An antibody Fv against a GIY-YIG nuclease family protein

We start with an antibody Fv whose heavy and light variable domains, VH and VL, both rest on a GIY-YIG nuclease family protein from Spirochaetales. All structures here are computed, and each change in binding is a model's estimate for that variant, not a measurement.

Target: MDYGISVQEKGEAVHYSIRWSPLELAERWSINAKVPAVAGVYEIYWMDDHNHLRMLSVGQTHYGGLRSEIRRLTDPELITDTKTKKTLEEQEIWFRYCPSHSPEIMADVVWYFKKTYFPENPGVEHSGRYRKIYMNESAPDKLIWVP

Starting design: VH: EVQLVQSGPELKKPGASVKVSCKASGYSFKELILNWVRQAPGQGLEWMGWIRAYKDVPTYADDFKGRFVFSLDTSVSTAYLQISSLKAEDTAVYYCERIMPYYNWGQGTLVTVSS VL: DIQVTQSPSSLSASVGDRVTITCITSTDIYKALNWYQQKPGKVPKLLISGASFLLPGVPSRFSGSGSGTDFTLTISSLQPEDVATYYCLQAYDIPYTFGQGTKVEIK

The two are predicted to dock like this:
Amino acid sequence: MDYGISVQEKGEAVHYSIRWSPLELAERWSINAKVPAVAGVYEIYWMDDHNHLRMLSVGQTHYGGLRSEIRRLTDPELITDTKTKKTLEEQEIWFRYCPSHSPEIMADVVWYFKKTYFPENPGVEHSGRYRKIYMNESAPDKLIWVP
Amino acid sequence: EVQLVQSGPELKKPGASVKVSCKASGYSFKELILNWVRQAPGQGLEWMGWIRAYKDVPTYADDFKGRFVFSLDTSVSTAYLQISSLKAEDTAVYYCERIMPYYNWGQGTLVTVSS
Amino acid sequence: DIQVTQSPSSLSASVGDRVTITCITSTDIYKALNWYQQKPGKVPKLLISGASFLLPGVPSRFSGSGSGTDFTLTISSLQPEDVATYYCLQAYDIPYTFGQGTKVEIK
Repeated sequence: MDYGISVQEKGEAVHYSIRWSPLELAERWSINAKVPAVAGVYEIYWMDDHNHLRMLSVGQTHYGGLRSEIRRLTDPELITDTKTKKTLEEQEIWFRYCPSHSPEIMADVVWYFKKTYFPENPGVEHSGRYRKIYMNESAPDKLIWVP
Repeated sequence: EVQLVQSGPELKKPGASVKVSCKASGYSFKELILNWVRQAPGQGLEWMGWIRAYKDVPTYADDFKGRFVFSLDTSVSTAYLQISSLKAEDTAVYYCERIMPYYNWGQGTLVTVSS
Repeated sequence: DIQVTQSPSSLSASVGDRVTITCITSTDIYKALNWYQQKPGKVPKLLISGASFLLPGVPSRFSGSGSGTDFTLTISSLQPEDVATYYCLQAYDIPYTFGQGTKVEIK
């Protein structure tokens, strides 16, 4: 498994390079078999009728680990938000992840993607260590985001 | 990693049928989302439609509704394109393209229809 | 159906030149445009998805830009191995439609 987040600091800025796992269909056997029980960042998507991925969730997990958190976030019986629950029940759900042991790196990465996907209300803070955060992504999958 | 291996070239007469196979290996077949793309000799690429292994339901471009049938056999991790009532204008290379997970192309299958 | 107009249909350039290929769509497709490369006698290869995302292993001299209806593929410094036909594909609405292709040659 070569997934991870590398860091290059340049003055008051940081350049992160994230290598994502492949996108996987959110099924219990797949999550249990393929997702490591370690800290990291994750993205949850739903797939529309035109094979476009739409962001459902991006976040981090420290103590529960990626396996448990992705299982929880993709199980409609464990979700109280009505809109999210309906999406999980009705739509094809996909996920990817990236292991990381650093709470500060994870905070910066999640903040960057939350600002990208939910710019009006990201709901999270970065670590406060840098004035600018740059992100380079590497992934084996095509990703088409449509607002 | 993920590999798509297509069946060999076919030489057919008008009115016959052909079944092109596309075998996926190196990854879970359940997650396969597969395009079929046609390229007539000396011409550009033409999107034919797709099939999702998860739902086993094909989608066709209008020009390919009818004589063209996409299908799957999950027991051998293989997708199929069947063309019935072959016409000379069906002469082309037919590609399977994996959209997800991992982008990849089959090597193509030349179908030649001549009398 | 969404029309995709690709230009130029062919071009000839020297090694080291900056090459620009454009695709214009008949309706707003946001960023749902892919770029493919097909070298002579080879299968097509996806270079760029979502208008600007380079796939793993694609040389950094390739870049994509645009959104809405106007899209550009740029090769910052043409290399001999870049001789190919390039296609764009709108992947916003069914049927997905390829551009007609741009044949790139070395002078």

Numbering runs sequentially along each chain. Binder residues carry VH or VL; all others belong to the target. The VH loops cover Leu23, Leu25, Met47 and Trp94 and reach Glu92 and the turn from Asp48 to His52. VL meets that turn too, and both domains touch the target's C-terminal tail.

1. We begin with VH Ile33→Tyr and VL Gly50→Thr. The isoleucine packs against Trp94, while the glycine only brushes Leu143 and Ile144. The binder bearing both is predicted to stick about as well as the starting design, which we keep. The tyrosine hydrogen-bonds to Glu92 and the threonine to the Leu143 backbone. Such bonds may merely replace bonds to water.

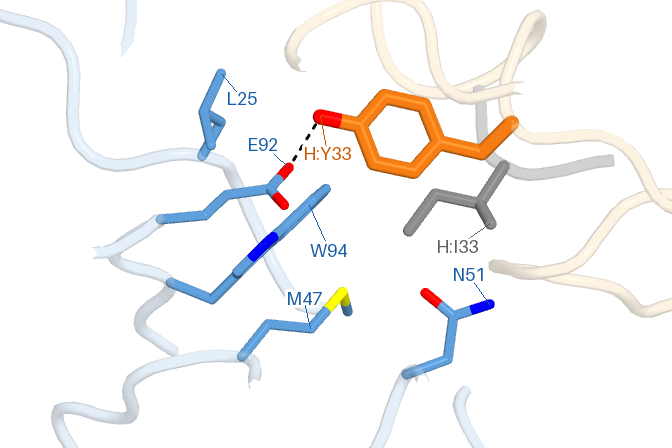
VH Ile33→Tyr near Met47, Glu92 and Trp94, with the old side chain gray, the new one orange and target residues blue. These views use one predicted model apiece and draw its polar contacts as dashes; the discussion ignores those that don't recur across predictions.

2. Next come VH Tyr54→Gly and VH Pro101→Asp. The tyrosine lies against Leu25 and Glu92, and the proline grazes Leu23 and Asp141. The change seems to hurt badly in the prediction, and we drop it. The model finds no convincing placement. Losing the ring could be responsible, as could putting an acid near Asp141.

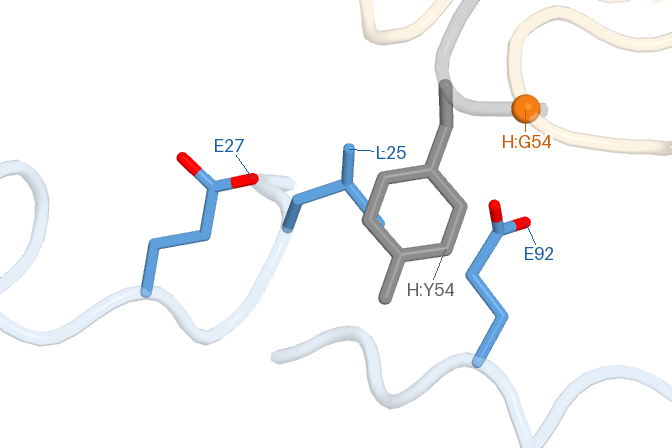
VH Tyr54→Gly beside Leu25, Glu27 and Glu92.

3. This design combines VH Lys55→Arg, VH Pro101→Gln and VL Ile94→Asn. The lysine hardly reaches Glu92, the proline again skims Leu23 and Asp141, and the isoleucine rests on His50. Together they improve predicted binding, giving us a new best design. The arginine lies against Glu92, and the asparagine stays on His50. The glutamine hydrogen-bonds to the Leu23 backbone, and its own backbone, now with the NH that proline lacks, bonds to Asp141. A better polar fit is plausible, though we cannot divide the credit.

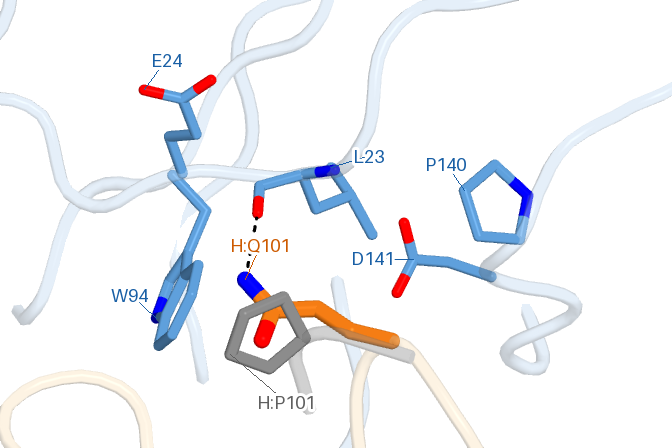
VH Pro101→Gln among Leu23, Trp94 and Asp141.

4. Now take VH Val57→Lys, where the valine makes no consistent target contact. The computed affinity roughly equals that of the best design so far, so valine stays. The lysine finds no steady partner either, and the position probably lies outside the interface.

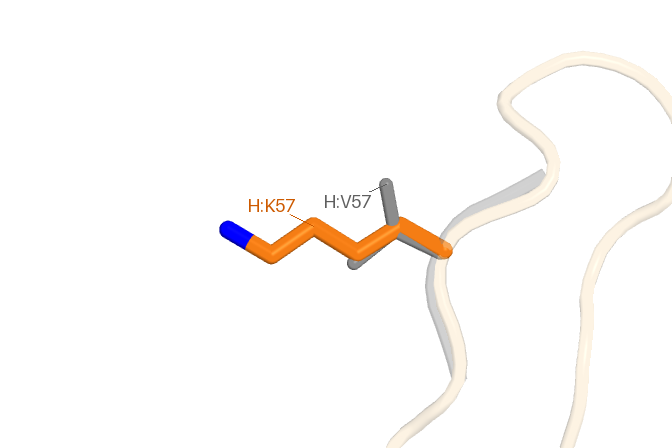
VH Val57→Lys, with no target residue close enough to draw.

5. We pair VH Ile99→Val with VL Ala91→Val. The isoleucine touches Asn51, and the alanine's backbone bonds to His52. Probably, the model says, these leave the binder holding on about as tightly, and neither is kept. VH Val99 loses Asn51, while VL Val91 keeps the backbone bond and reaches Ile144. A small loss and a small gain may cancel.

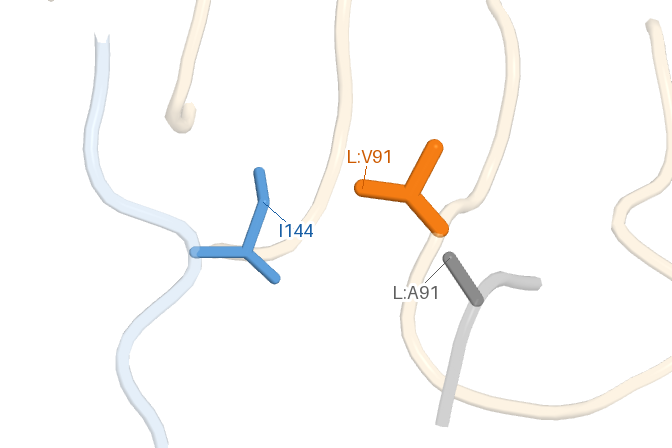
VL Ala91→Val next to Ile144.

6. Here we have VL Phe53→Arg and VL Tyr92→Pro. The phenylalanine just meets Lys142, and the tyrosine packs against His52 and Val146. This binder is predicted to stick far worse than the best design so far, and is set aside. No reliable complex emerges. Proline removes a ring and constrains the loop's backbone, while arginine brings positive charge near Lys142; either could matter.

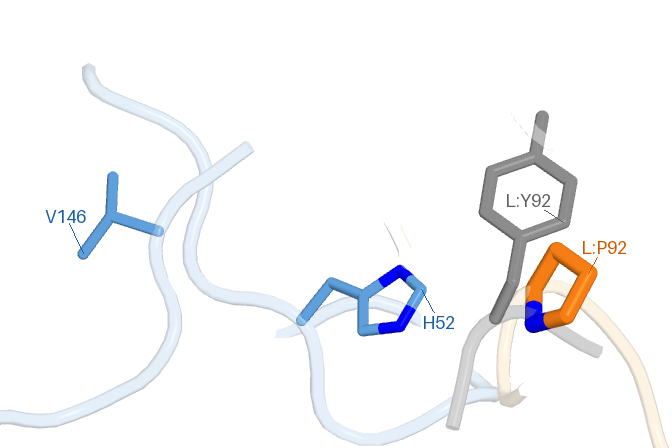
VL Tyr92→Pro beside His52 and Val146.

7. Consider VH Arg52→Thr alone. The arginine forms a salt bridge with Glu92 and hydrogen-bonds to Asn51 and the Asp48 backbone. The change seems to do great harm to modelled binding, so arginine stays. The model cannot place this variant with confidence. Short, neutral threonine presumably cannot tie the turn to Glu92.

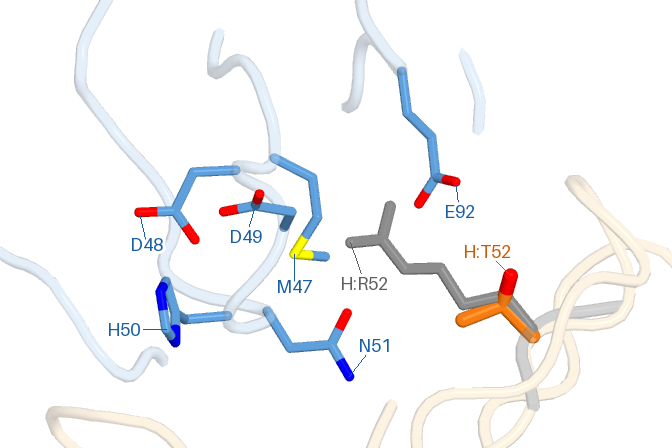
VH Arg52→Thr facing Asp48, Asn51 and Glu92.

8. Next we combine VH Arg52→Tyr with VL Tyr30→Met. The arginine holds that same network, and the tyrosine lies on Val146 and Pro147. The pair sharply weakens predicted binding and is discarded. Again the placement is uncertain. Tyrosine has reach but no positive charge, and the threonine result suggests that losing arginine is explanation enough. The methionine's own effect is unknown.

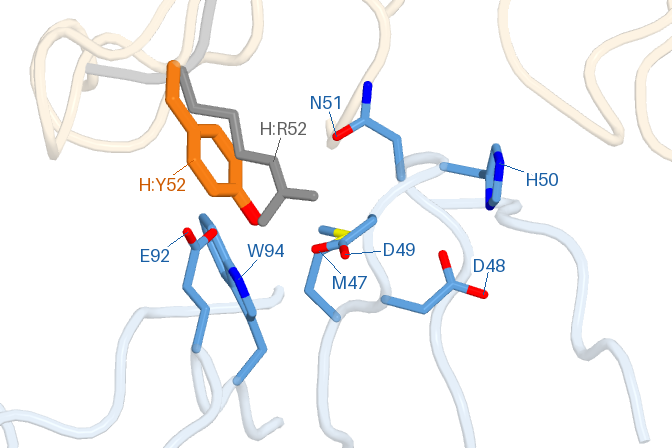
VH Arg52→Tyr, laid onto the earlier design's pose, near Asp48, Asn51 and Glu92.

9. We turn to VH Met100→Phe and VL Ala91→Tyr. The methionine sits among Leu23, Met47, Leu53, Trp94 and Leu143, and the alanine bonds through its backbone to His52. The expected affinity exceeds that of the best design so far, and we carry both forward. The phenylalanine keeps those neighbors except Leu143, while the tyrosine retains the backbone bond and adds packing on Ile144. Rigid rings may fill these hydrophobic surfaces better, though neither substitution is tested alone.

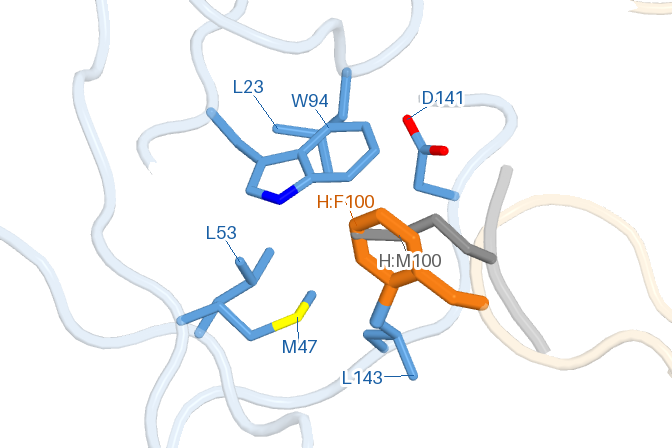
VH Met100→Phe among Leu23, Met47, Leu53 and Trp94.

10. Now we try VL Asp93→Asn, where the aspartate touches and hydrogen-bonds to His50. By the prediction, this probably leaves the binder gripping more tightly, and it becomes the best design so far. The asparagine still rests on His50 but loses the hydrogen bond. The gain may instead come from removing negative charge near a turn that carries Asp48 and Asp49.

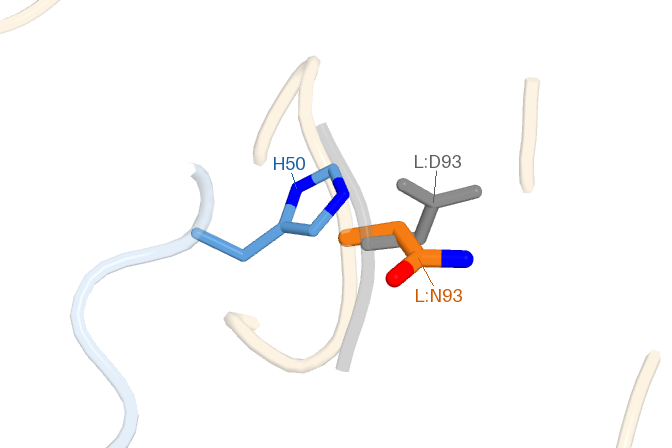
VL Asp93→Asn against His50.

11. This design carries VH Glu31→Ala, VL Lys31→Asn and VL Tyr96→Trp. The glutamate, though close to like-charged Glu24, bonds to the Leu25 backbone and packs on Leu25 and Trp94. The lysine grazes Ile144, and the tyrosine bonds to Asn51 and the His50 backbone. The binder is predicted to stick far worse, so all are dropped. Alanine keeps only Trp94, asparagine brushes Trp145, and tryptophan leans on Asn51 without the tyrosine's bonds. The lost hydrogen bonds plausibly outweigh any relief from repulsion.

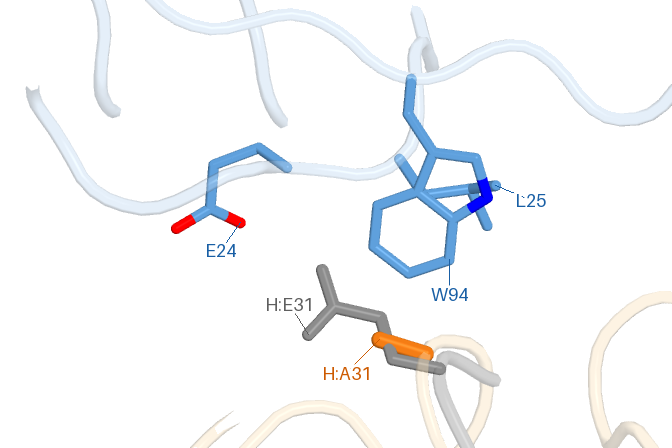
VH Glu31→Ala near Glu24, Leu25 and Trp94.

12. We return to VL Phe53→Arg, this time alone, with the phenylalanine now packed against Lys142. The change seems to hurt computed binding, and phenylalanine stays. Arginine bonds to the Leu143 backbone but gives up that packing, and may repel the lysine. The milder loss here suggests that VL Tyr92→Pro contributed in design 6, although the surrounding sequence differs.

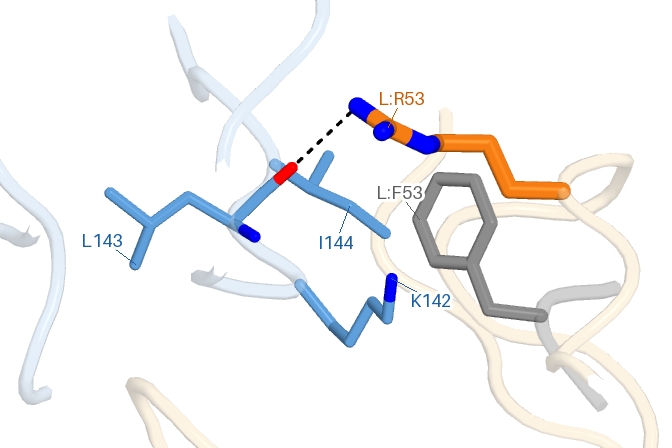
VL Phe53→Arg beside Lys142, Leu143 and Ile144.

13. Next are VL Ala32→Phe and VL Asn93→Lys. The alanine barely reaches His52 and Ile144, and the asparagine rests on His50. They have no clear effect on predicted binding and are not kept. The ring packs against His52, Ile144 and Val146, and lysine stays on His50. The contacts do not explain why the added packing brings no gain.

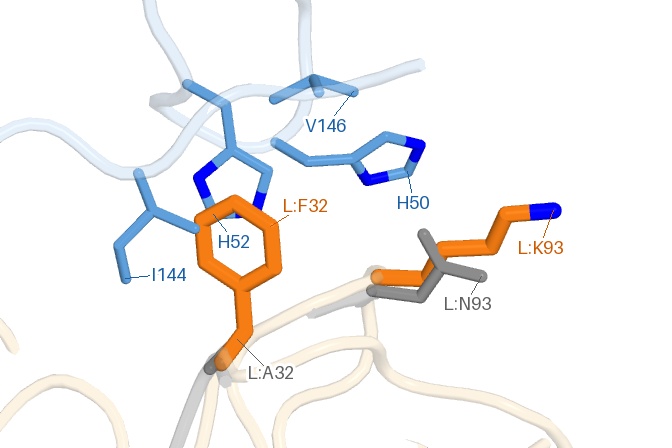
VL Ala32→Phe and VL Asn93→Lys near His50, His52, Ile144 and Val146.

14. Here we combine VH Ile33→Pro, VH Phe100→Ile and VL Tyr91→Pro. The isoleucine touches Met47 and Asn51, the phenylalanine Met47, Leu53 and Trp94, and the tyrosine His52 and Ile144. The modelled affinity trails that of the best design so far, which stands. VH Pro33 keeps its neighbors, but VH Ile100 makes only glancing contacts, and VL Pro91 retains just the backbone bond to His52. Lost aromatic packing is the likely cost.

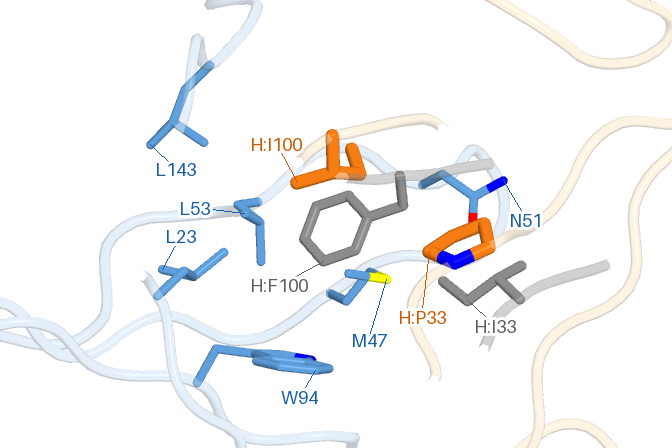
VH Phe100→Ile and VH Ile33→Pro near Met47, Asn51, Leu53 and Trp94.

The overall best is design 10, with a confidently modelled interface and far better predicted binding than the start. It carries Lys55→Arg, Met100→Phe and Pro101→Gln in VH, and Ala91→Tyr, Asp93→Asn and Ile94→Asn in VL.

Final design: VH: EVQLVQSGPELKKPGASVKVSCKASGYSFKELILNWVRQAPGQGLEWMGWIRAYRDVPTYADDFKGRFVFSLDTSVSTAYLQISSLKAEDTAVYYCERIFQYYNWGQGTLVTVSS VL: DIQVTQSPSSLSASVGDRVTITCITSTDIYKALNWYQQKPGKVPKLLISGASFLLPGVPSRFSGSGSGTDFTLTISSLQPEDVATYYCLQYYNNPYTFGQGTKVEIK

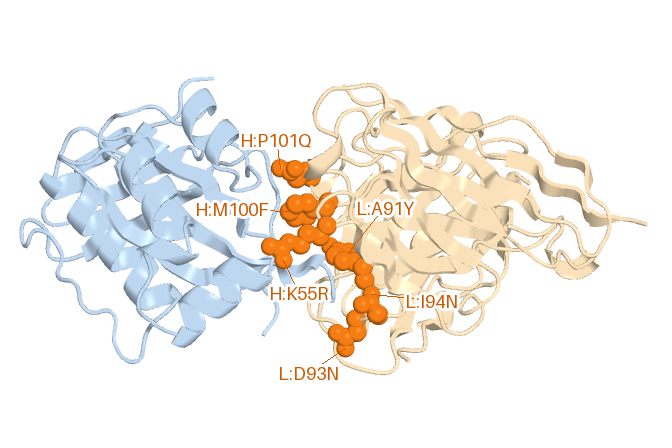
The final complex, with the target pale blue, the binder pale orange and side chains that differ from the start as orange spheres.

So what does this target want? Most clearly, the predictions favor VH Arg52 linking Glu92 to the Asp48–His52 turn, with neutral asparagine preferred over aspartate at VL 93. On the evidence of combined substitutions, they favor aromatics at VH 100 against Met47, Leu53 and Trp94, at VH 54 over Leu25, and at VL 91 and 92 along His52 and the tail. They also favor keeping the hydrogen-bonding side chains of VH Glu31, VH Gln101, VL Asn94 and VL Tyr96. They argue against replacing VH Arg52, putting arginine at VL 53 beside Lys142, or trading interface rings for glycine or proline. Extra contacts alone do not guarantee a predicted gain.